# Varying a nanobody against a cytochrome c domain

The target is a cytochrome c domain-containing protein from Actinomycetota.

Target sequence: MRPHPLFAIAALLLAGACAGSPPPVPGADSGTADPVLVEGRGVWARSCSSCHAPDGSGGRGPSLRAMVERFPDSIDQMALVTEGRRGMPAFGGRYSDAEILAVVRYTREVLGTAPHPAGS

Starting nanobody, numbered sequentially along the chain: QLQLVESGGGLVQAGGSMRLSCAASGFSDRTLMGWHRQAPGKQRELVAKILGSTTRYDDSVKGRFTISRDNTKNTVYLQMNSLKVEDTAVYYCAAHAYGIDGYTYYWGQGTQVTVSS

Computed backbone of the complex, before any changes:
């Protein structure tokens, strides 16, 4: 009986179908992560990353990786997220103040401190 | 029509307390609100601001002043305790909101607070 050649099925990675995951919160793997930042990453993934890219580098919406420079006091960034602007929806009706603070902290403390991509 | 109306100012002795109120007609409970003050010969400076449950204070008033908001009355308060002569100023209610002319401040007329020694 002749052995039939087994065609290796190339595992096609669906690259480009996935935008990547948002950067993890420091300490997530060791159980030491700030729970506010973990909540913020969740809000980010659900409501923000589709317009600002998962890493906050920008897309349909602007880059959010320099939020500390743009808004030295985080409450002013919270006000923007809460009320929205032309081209960005208001999130005050969808999220509590605590959830808005959480995602604002995530953009500032995780996205803003992650290594910048080459050529940024 | 958008309107901010302050009340509660007046004369108080040093070490005393006073509460300012700001009725905020036409602003939502999602608007960043605050108190600023202007002493004679000085620039207007931030005292405190509030968005929902989040508050910010100038260092000169931390521990003495408390900003709060009653959304059912659409009113912002400034409780001022342990008042000092250097707290003497006109106090302005402010709303920082996005409108047709961009992101801008709306101001009340101000209320005078005078702290005597």
């Amino acid at each position: 009986m002749r052995p039939h050649p087994l065609f290796a099925i190339a595992a096609l990675l669906l690259a480009g179908a996935c935008a990547g995951s948002p950067p993890p919160v420091p300490g997530a793997d060791s159980g030491t992560a700030d729970p506010v930042l973990v909540e913020g990453r969740g809000v980010w993934a659900r409501s923000c990353s589709s317009c600002h890219a998962p890493d906050g580098s920008g897309g349909r919406g602007p880059s959010l990786r320099a939020m500390v420079e743009r808004f030295p006091d985080s409450i002013d960034q919270m006000a923007l997220v809460t009320e929205g602007r032309r081209g960005m929806p208001a999130f005050g009706g969808r999220y509590s103040d605590a959830e808005i603070l959480a995602v604002v902290r995530y953009t500032r403390e995780v996205l803003g401190t992650a290594p910048h991509p080459a050529g940024s | 029509q958008l309107q901010l109306v302050e009340s509660g100012g007046g004369l108080v002795q040093a070490g005393g307390s006073m509460r300012l109120s700001c009725a905020a007609s036409g602003f939502s409970d999602r608007t960043l609100m605050g108190w600023h003050r202007q002493a004679p010969g000085k620039q207007r400076e931030l005292v405190a601001k509030i968005l929902g449950s989040t508050t910010r204070y100038d260092d000169s008033v931390k521990g003495r002043f408390t900003i709060s908001r009653d959304n059912t009355k659409n009113t912002v308060y400034l409780q001022m305790n342990s008042l000092k002569v250097e707290d003497t100023a006109v106090y302005y209610c402010a709303a920082h909101a996005y409108g047709i002319d961009g992101y801008t401040y709306y101001w009340g007329q101000g209320t005078q607070v005078t702290v005597s020694s």

All structures and shifts in binding described here are computed predictions, not measurements.

## The three loops facing target Ile75 to Asp97

Our model suggests that Leu32Gln, Gly52Glu and Ala97Asp together severely hinder recognition of the target. In the starting binder, the first parent, Leu32 of CDR1 rests against target Ile75 and Ala79, while Gly52 of CDR2 and Ala97 of CDR3 graze target Asp97 and Glu83, respectively. The new design cannot be placed reliably, so its contacts are unknown. It plausibly suffers from making a hydrophobic contact polar and setting acids beside acids. The parent stays.

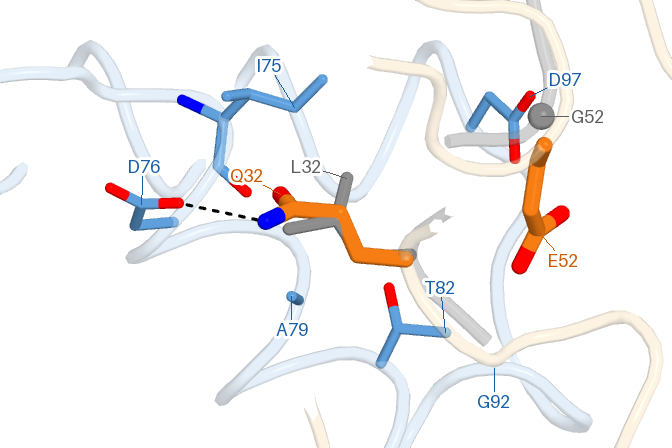
Leu32Gln and Gly52Glu, with old side chains in gray, new ones in orange, and target residues including Ile75, Ala79 and Asp97 in blue. The close-ups each come from a single predicted structure, whose polar contacts are dashed; the text follows the consensus of the predictions, so the two can differ.

Ala97Arg alone: a better binder, by prediction. Where alanine hardly reaches target Glu83, arginine lies against it. Binder Tyr98 also gains contact with target Leu80, although binder Thr31 loses its hydrogen bond to Glu83. No salt bridge appears, so the benefit may owe more to reach than to charge. This design becomes the parent.

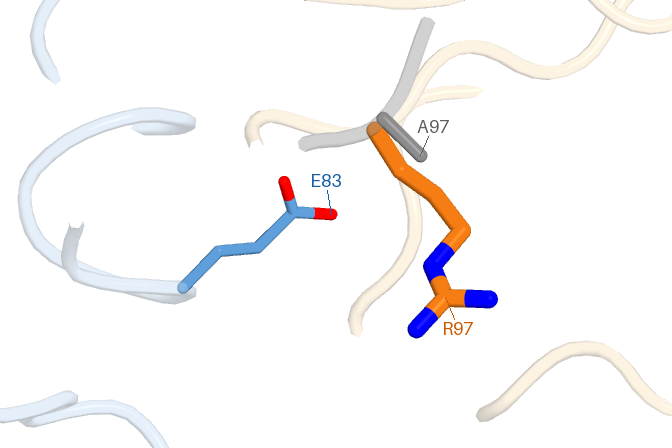
Ala97Arg beside target Glu83.

Introduced into the binder, Arg30Lys, Thr54Ile and Ile100Ala give an improved predicted affinity. In CDR1, Lys30 keeps arginine's contacts with target Thr82 and Gly92 but gives up a salt bridge to Asp97 and a hydrogen bond to the Tyr95 backbone. In CDR3, position 100 loses a backbone hydrogen bond to target Arg86, while Tyr103 gains contact with target Asp76.

In CDR2, Ile54 meets target Ile75 and Met78 as threonine does. Its wholly nonpolar side chain may suit them well enough to outweigh the losses, though its effect is not isolated. All three changes carry forward.

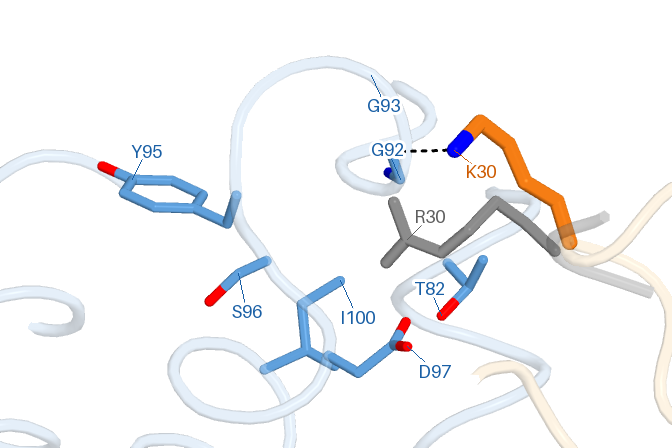
Arg30Lys with target Thr82, Gly92, Tyr95 and Asp97.

The combination of Leu51Ile, Ser53Gly and Tyr103Thr is expected to hinder recognition. In CDR2, Ile51 retains leucine's contacts with target Ile75, Met78 and Ala79 and adds Thr82, and Gly53 preserves a backbone hydrogen bond to target Asp97. The visible loss is in CDR3, where Tyr103 leans on target Asp76 and Ala79 and bonds to the Asp76 backbone, but Thr103 finds no lasting partner. That loss need not be the cause, since altered branching at 51 or added flexibility at 53 could also matter. The parent is kept.

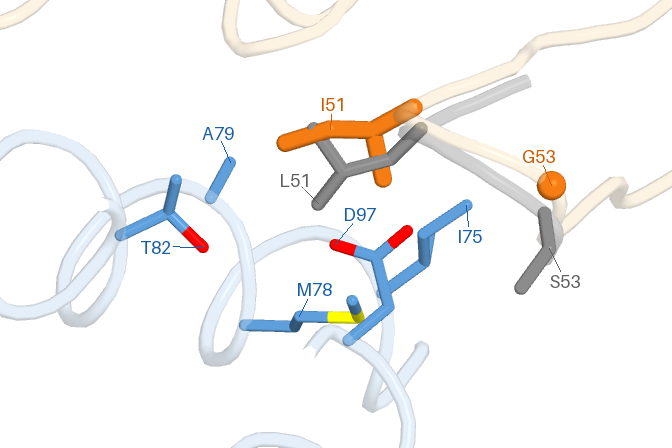
Leu51Ile and Ser53Gly with target Ile75, Met78, Ala79, Thr82 and Asp97.

## CDR3 and the surface around target Asp76

Ala100Trp with Tyr103Pro: a better binder in the model. Ala100 only brushes target Arg85, whereas Trp100 spreads over target Pro62, Leu64 and Leu80 and makes a backbone hydrogen bond to Arg70. Pro103 has no stable contact, so the tyrosine's interactions are dispensable here.

Elsewhere, binder Thr31 regains its bond to target Glu83, binder Lys49 pairs with target Asp73, and binder Tyr98 bonds to target Asp76. Covering a hydrophobic patch with a large ring is a likely explanation, although proline may also help by shaping the loop. Both changes enter the parent.

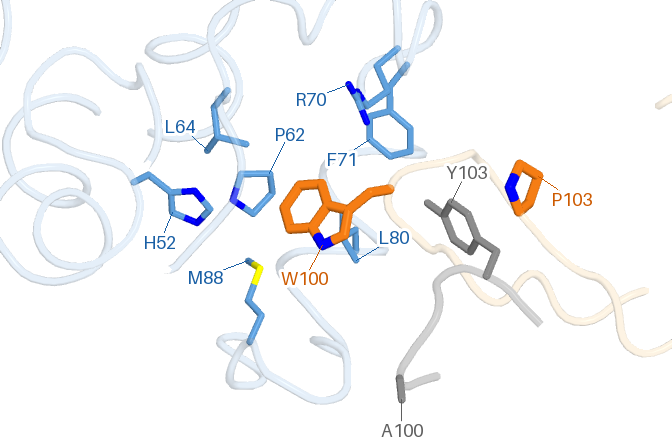
Ala100Trp and Tyr103Pro, with the old binder laid onto the new pose, near target Pro62, Leu64, Arg70 and Leu80.

With Lys49Gln, Gly52Tyr and Tyr98Arg, computed affinity is badly compromised. Neutral Gln49 in CDR2 cannot replace lysine's salt bridges to target Asp73 and Asp76. Tyr98 lies across target Phe71, Asp76, Ala79 and Leu80, but Arg98 contacts only Glu83. Tyr52 does gain contacts with target Met78, Thr82 and Asp97, and the whole binder shifts. The new interactions apparently fail to repay the lost charge pairing and aromatic packing, and the design is set aside.

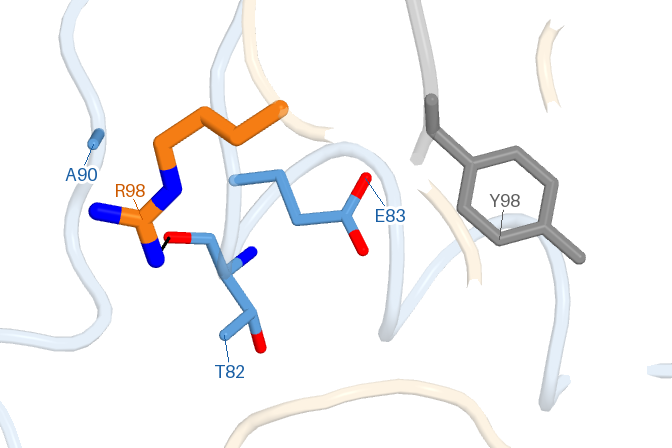
Tyr98Arg, with the old binder laid onto the new pose, near target Thr82, Glu83 and Ala90.

## The rim near target Thr82 and Glu83, and the CDR3 flank

Our model suggests that Lys30Asn with Arg97Gln has little effect on recognition. Asn30 trades lysine's hydrogen bond to the target Gly92 backbone for contact spread over Thr82, Glu83 and Gly92. Arg97 has no persistent partner in this parent, and Gln97 merely skims target Glu83 and Arg85. Neither positive charge seems essential. The parent is unchanged.

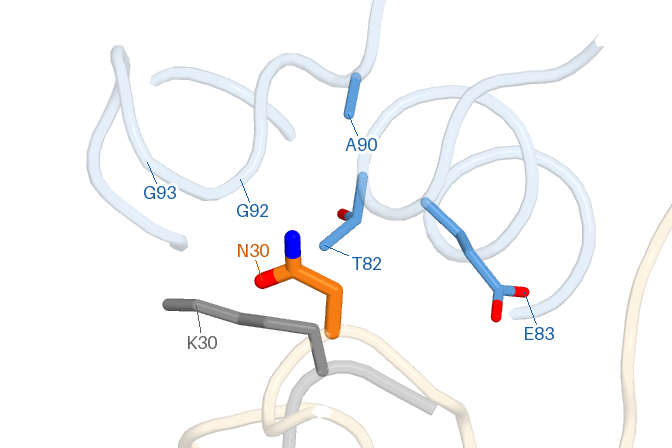
Lys30Asn with target Thr82, Glu83 and Gly92.

Gly102Pro: essentially no change in predicted binding. Neither residue holds on to the target from this CDR3 position. The backbones of binder Tyr98 and Gly99 gain hydrogen bonds to target Glu83, while binder Thr31 loses its own. The salt bridge from binder Lys49 to target Asp73 and the contact from binder Trp100 to target Pro62 also go. Gains and losses may cancel, and glycine stays.

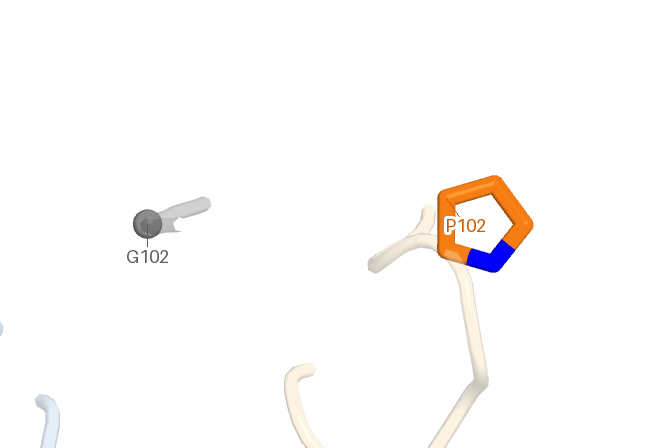
Gly102Pro, with the old binder laid onto the new pose and no target residue close enough to draw.

## The acidic side chains of the target

Introduced together, Thr31Tyr and Gly52Asn compromise the modelled affinity. In CDR1, Thr31 sits against target Glu83 and hydrogen-bonds to it, whereas the bulkier tyrosine scarcely meets it. Asn52 makes fuller contact with target Asp97 than glycine does, but binder Lys30 loses its bond to the target Gly92 backbone. The lost hydrogen bonds or crowding at 52 could be responsible. Neither change is kept.

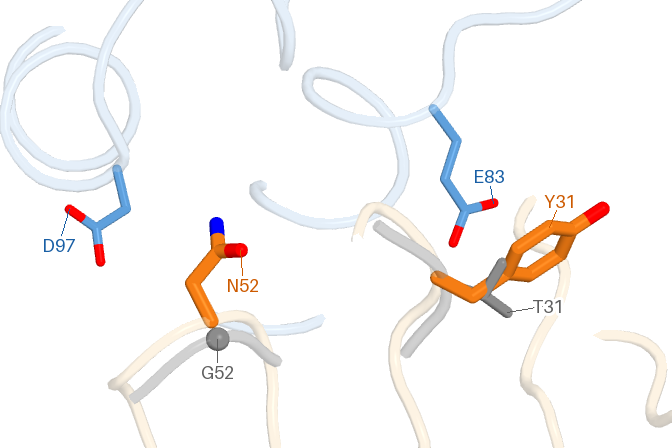
Gly52Asn and Thr31Tyr with target Glu83 and Asp97.

Lys49Asn with Arg97Tyr is predicted to hinder recognition. Asn49 still touches target Ile75 but forfeits the salt bridges to Asp73 and Asp76. Tyr97 adds only a glancing contact with target Glu83, and binder Trp100 leaves target Leu80. Both designs that neutralize position 49 fall behind, which suggests that its charge matters, though neither tests it alone. The parent stands.

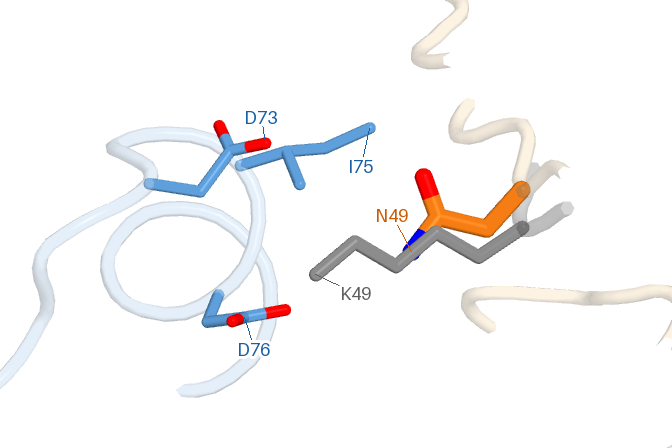
Lys49Asn with target Asp73, Ile75 and Asp76.

Ser53Tyr, Arg97Leu and Gly99Ser: a better binder, as computed. In CDR3, Ser99 settles against target Arg85, which glycine only grazes. Binder Asp101 gains a salt bridge to target Arg70, while binder Trp100 loses contact with target Leu80. Tyr53, like serine, hardly reaches target Asp97, and Leu97 just brushes target Glu83. A subtly reseated CDR3 may explain the gain, but no single change can claim it. All three carry forward.

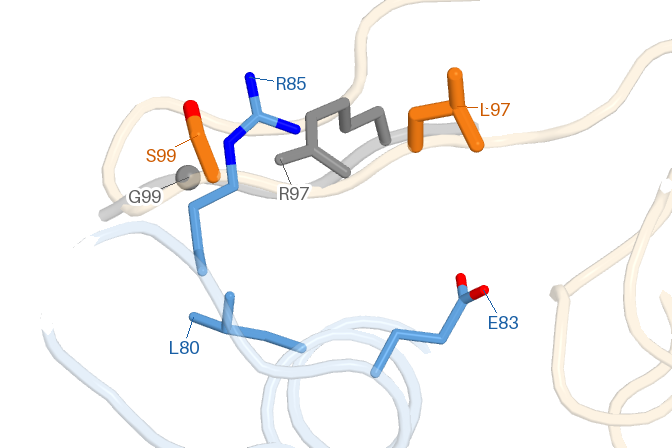
Gly99Ser and Arg97Leu with target Leu80, Glu83 and Arg85.

## The hydrophobic patches around target Met78 and Leu64

Introduced into this parent, Ile54Leu leaves predicted affinity about the same. Both isomers nestle against target Ile75, Met78 and Leu101, so this spot appears to accept an aliphatic side chain with either branching pattern. Ile54 is retained.

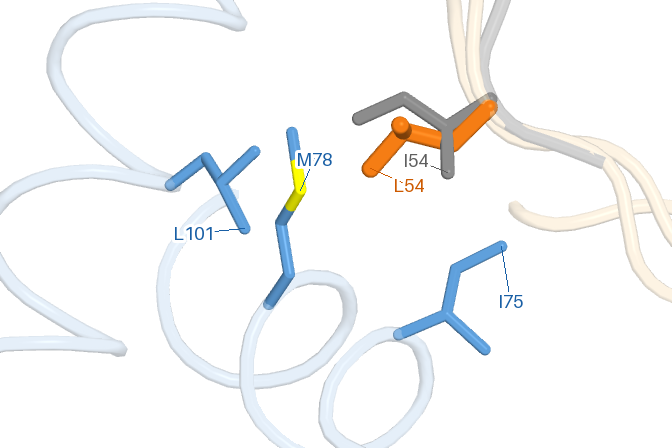
Ile54Leu with target Ile75, Met78 and Leu101.

Our model suggests that Leu51Phe, His96Arg and Ser99Asp greatly hinder recognition. Locally, much looks favorable: Phe51 keeps leucine's partners and adds target Thr82, and Arg96 in CDR3 exchanges a faint contact with target Glu83 for a salt bridge to Asp76. Yet Asp99 nearly loses touch with target Arg85 despite their opposite charges. Binder Trp100 also leaves target Leu64 and Met67, and binder Thr31 loses its bond to Glu83. The changes may disturb how the loops sit, and the parent stays.

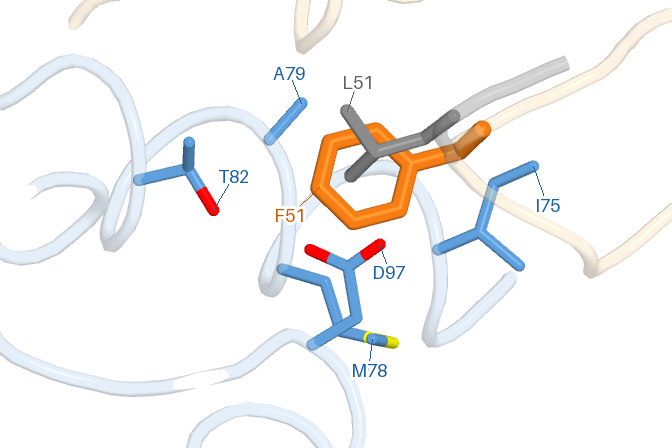
Leu51Phe with target Ile75, Met78, Ala79 and Thr82.

Lys30Ile, Tyr98His and Trp100Leu: a much worse binder, by prediction. Ile30 loses target Thr82, and His98 keeps most of tyrosine's interactions but not the one with target Phe71. Leu100 abandons target Pro62, Leu64, Met67 and Arg70 for Arg85, and the salt bridge from binder Asp101 disappears. Smaller CDR3 side chains probably cannot span this surface. None of the changes is kept.

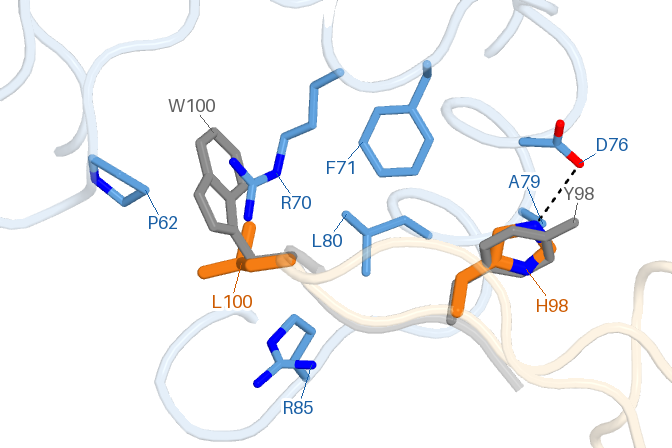
Tyr98His and Trp100Leu with target Pro62, Arg70, Phe71, Asp76 and Arg85.

## The interface edges

With Ser28Arg and Gly102Phe, modelled affinity is severely compromised. The direct contacts explain little. Position 28 in CDR1 grazes target Glu83 either way, and Phe102 loses only glycine's slight touch on target Phe71. Binder Lys30 even gains a salt bridge to target Asp97, but binder Trp100 comes away from target Pro62, Leu64 and Met67. Since proline is tolerated at 102 in an earlier parent, phenylalanine's bulk may be what unsettles CDR3. The parent is retained.

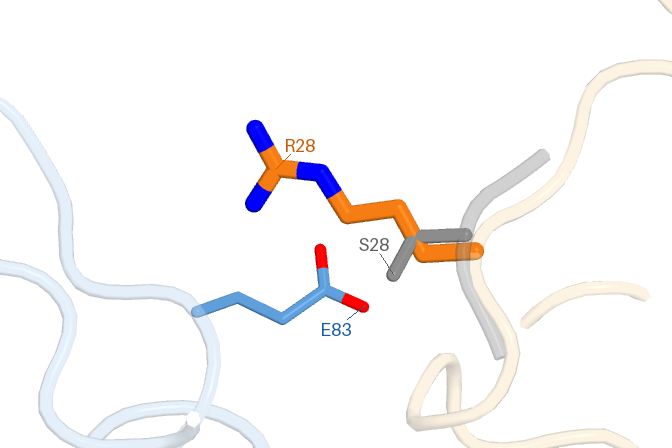
Ser28Arg beside target Glu83.

Lys30Gln, Gly52Asp and Leu97Val together are expected to hinder recognition. Gln30 keeps target Thr82 and adds a bond to the Gly92 backbone, while Val97 remains as peripheral as leucine. Asp52, however, presses a negative charge against target Asp97, which is likely to repel it. Target Arg70 also loses its packing with binder Trp100 and its salt bridge with binder Asp101. These changes are dropped.

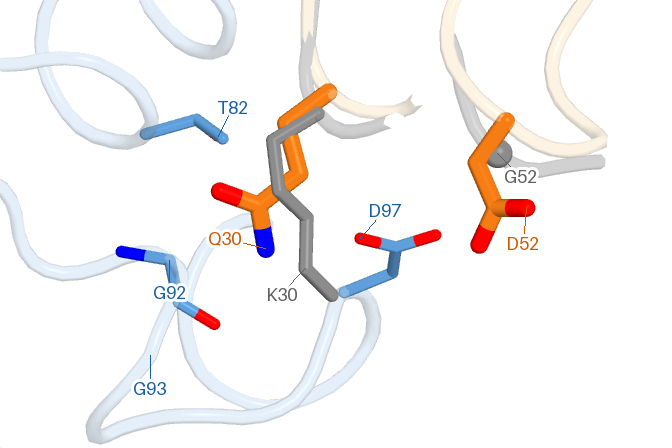
Lys30Gln and Gly52Asp with target Thr82, Gly92 and Asp97.

## The whole interface

The best design differs from the start by Arg30Lys, Ser53Tyr, Thr54Ile, Ala97Leu, Gly99Ser, Ile100Trp and Tyr103Pro. It is predicted to bind far better, with a confidently modelled interface.

Its sequence: QLQLVESGGGLVQAGGSMRLSCAASGFSDKTLMGWHRQAPGKQRELVAKILGYITRYDDSVKGRFTISRDNTKNTVYLQMNSLKVEDTAVYYCAAHLYSWDGPTYYWGQGTQVTVSS

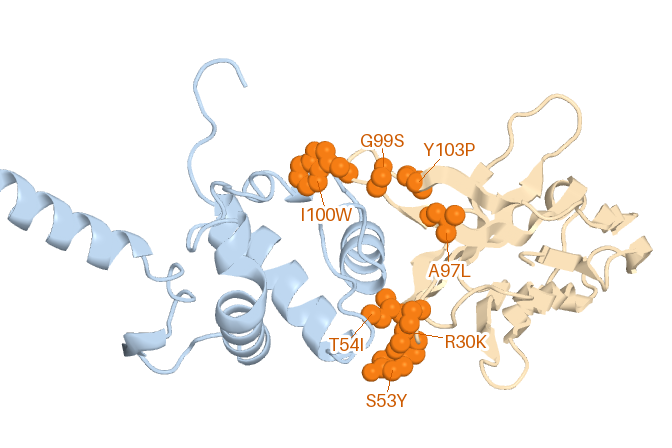
The final complex, with the target in pale blue, the binder in pale orange and side chains that differ from the start as orange spheres.

The predictions favor a binder that covers the target's exposed hydrophobic residues. Aliphatic side chains at binder positions 32, 51 and 54 share target Ile75, Met78 and Ala79. Large aromatics extend the interface, with binder Tyr98 over target Phe71 and Leu80 and binder Trp100 over target Pro62, Leu64 and Met67.

Around that core, they favor matching polar groups. Binder Lys49 and Arg56 supply positive charge to the patch formed by target Asp73 and Asp76, binder Thr31 offers a small hydrogen-bonding group to target Glu83, and binder Asp101 pairs with target Arg70. Binder positions 30 and 97 are more permissive.

They argue against neutralizing binder position 49, shrinking the aromatics, or making nearby changes that dislodge Trp100. Glycine looks safest at binder position 52, where every replacement accompanies a predicted loss, though always alongside other changes. An acid there, facing target Asp97, is particularly worth avoiding.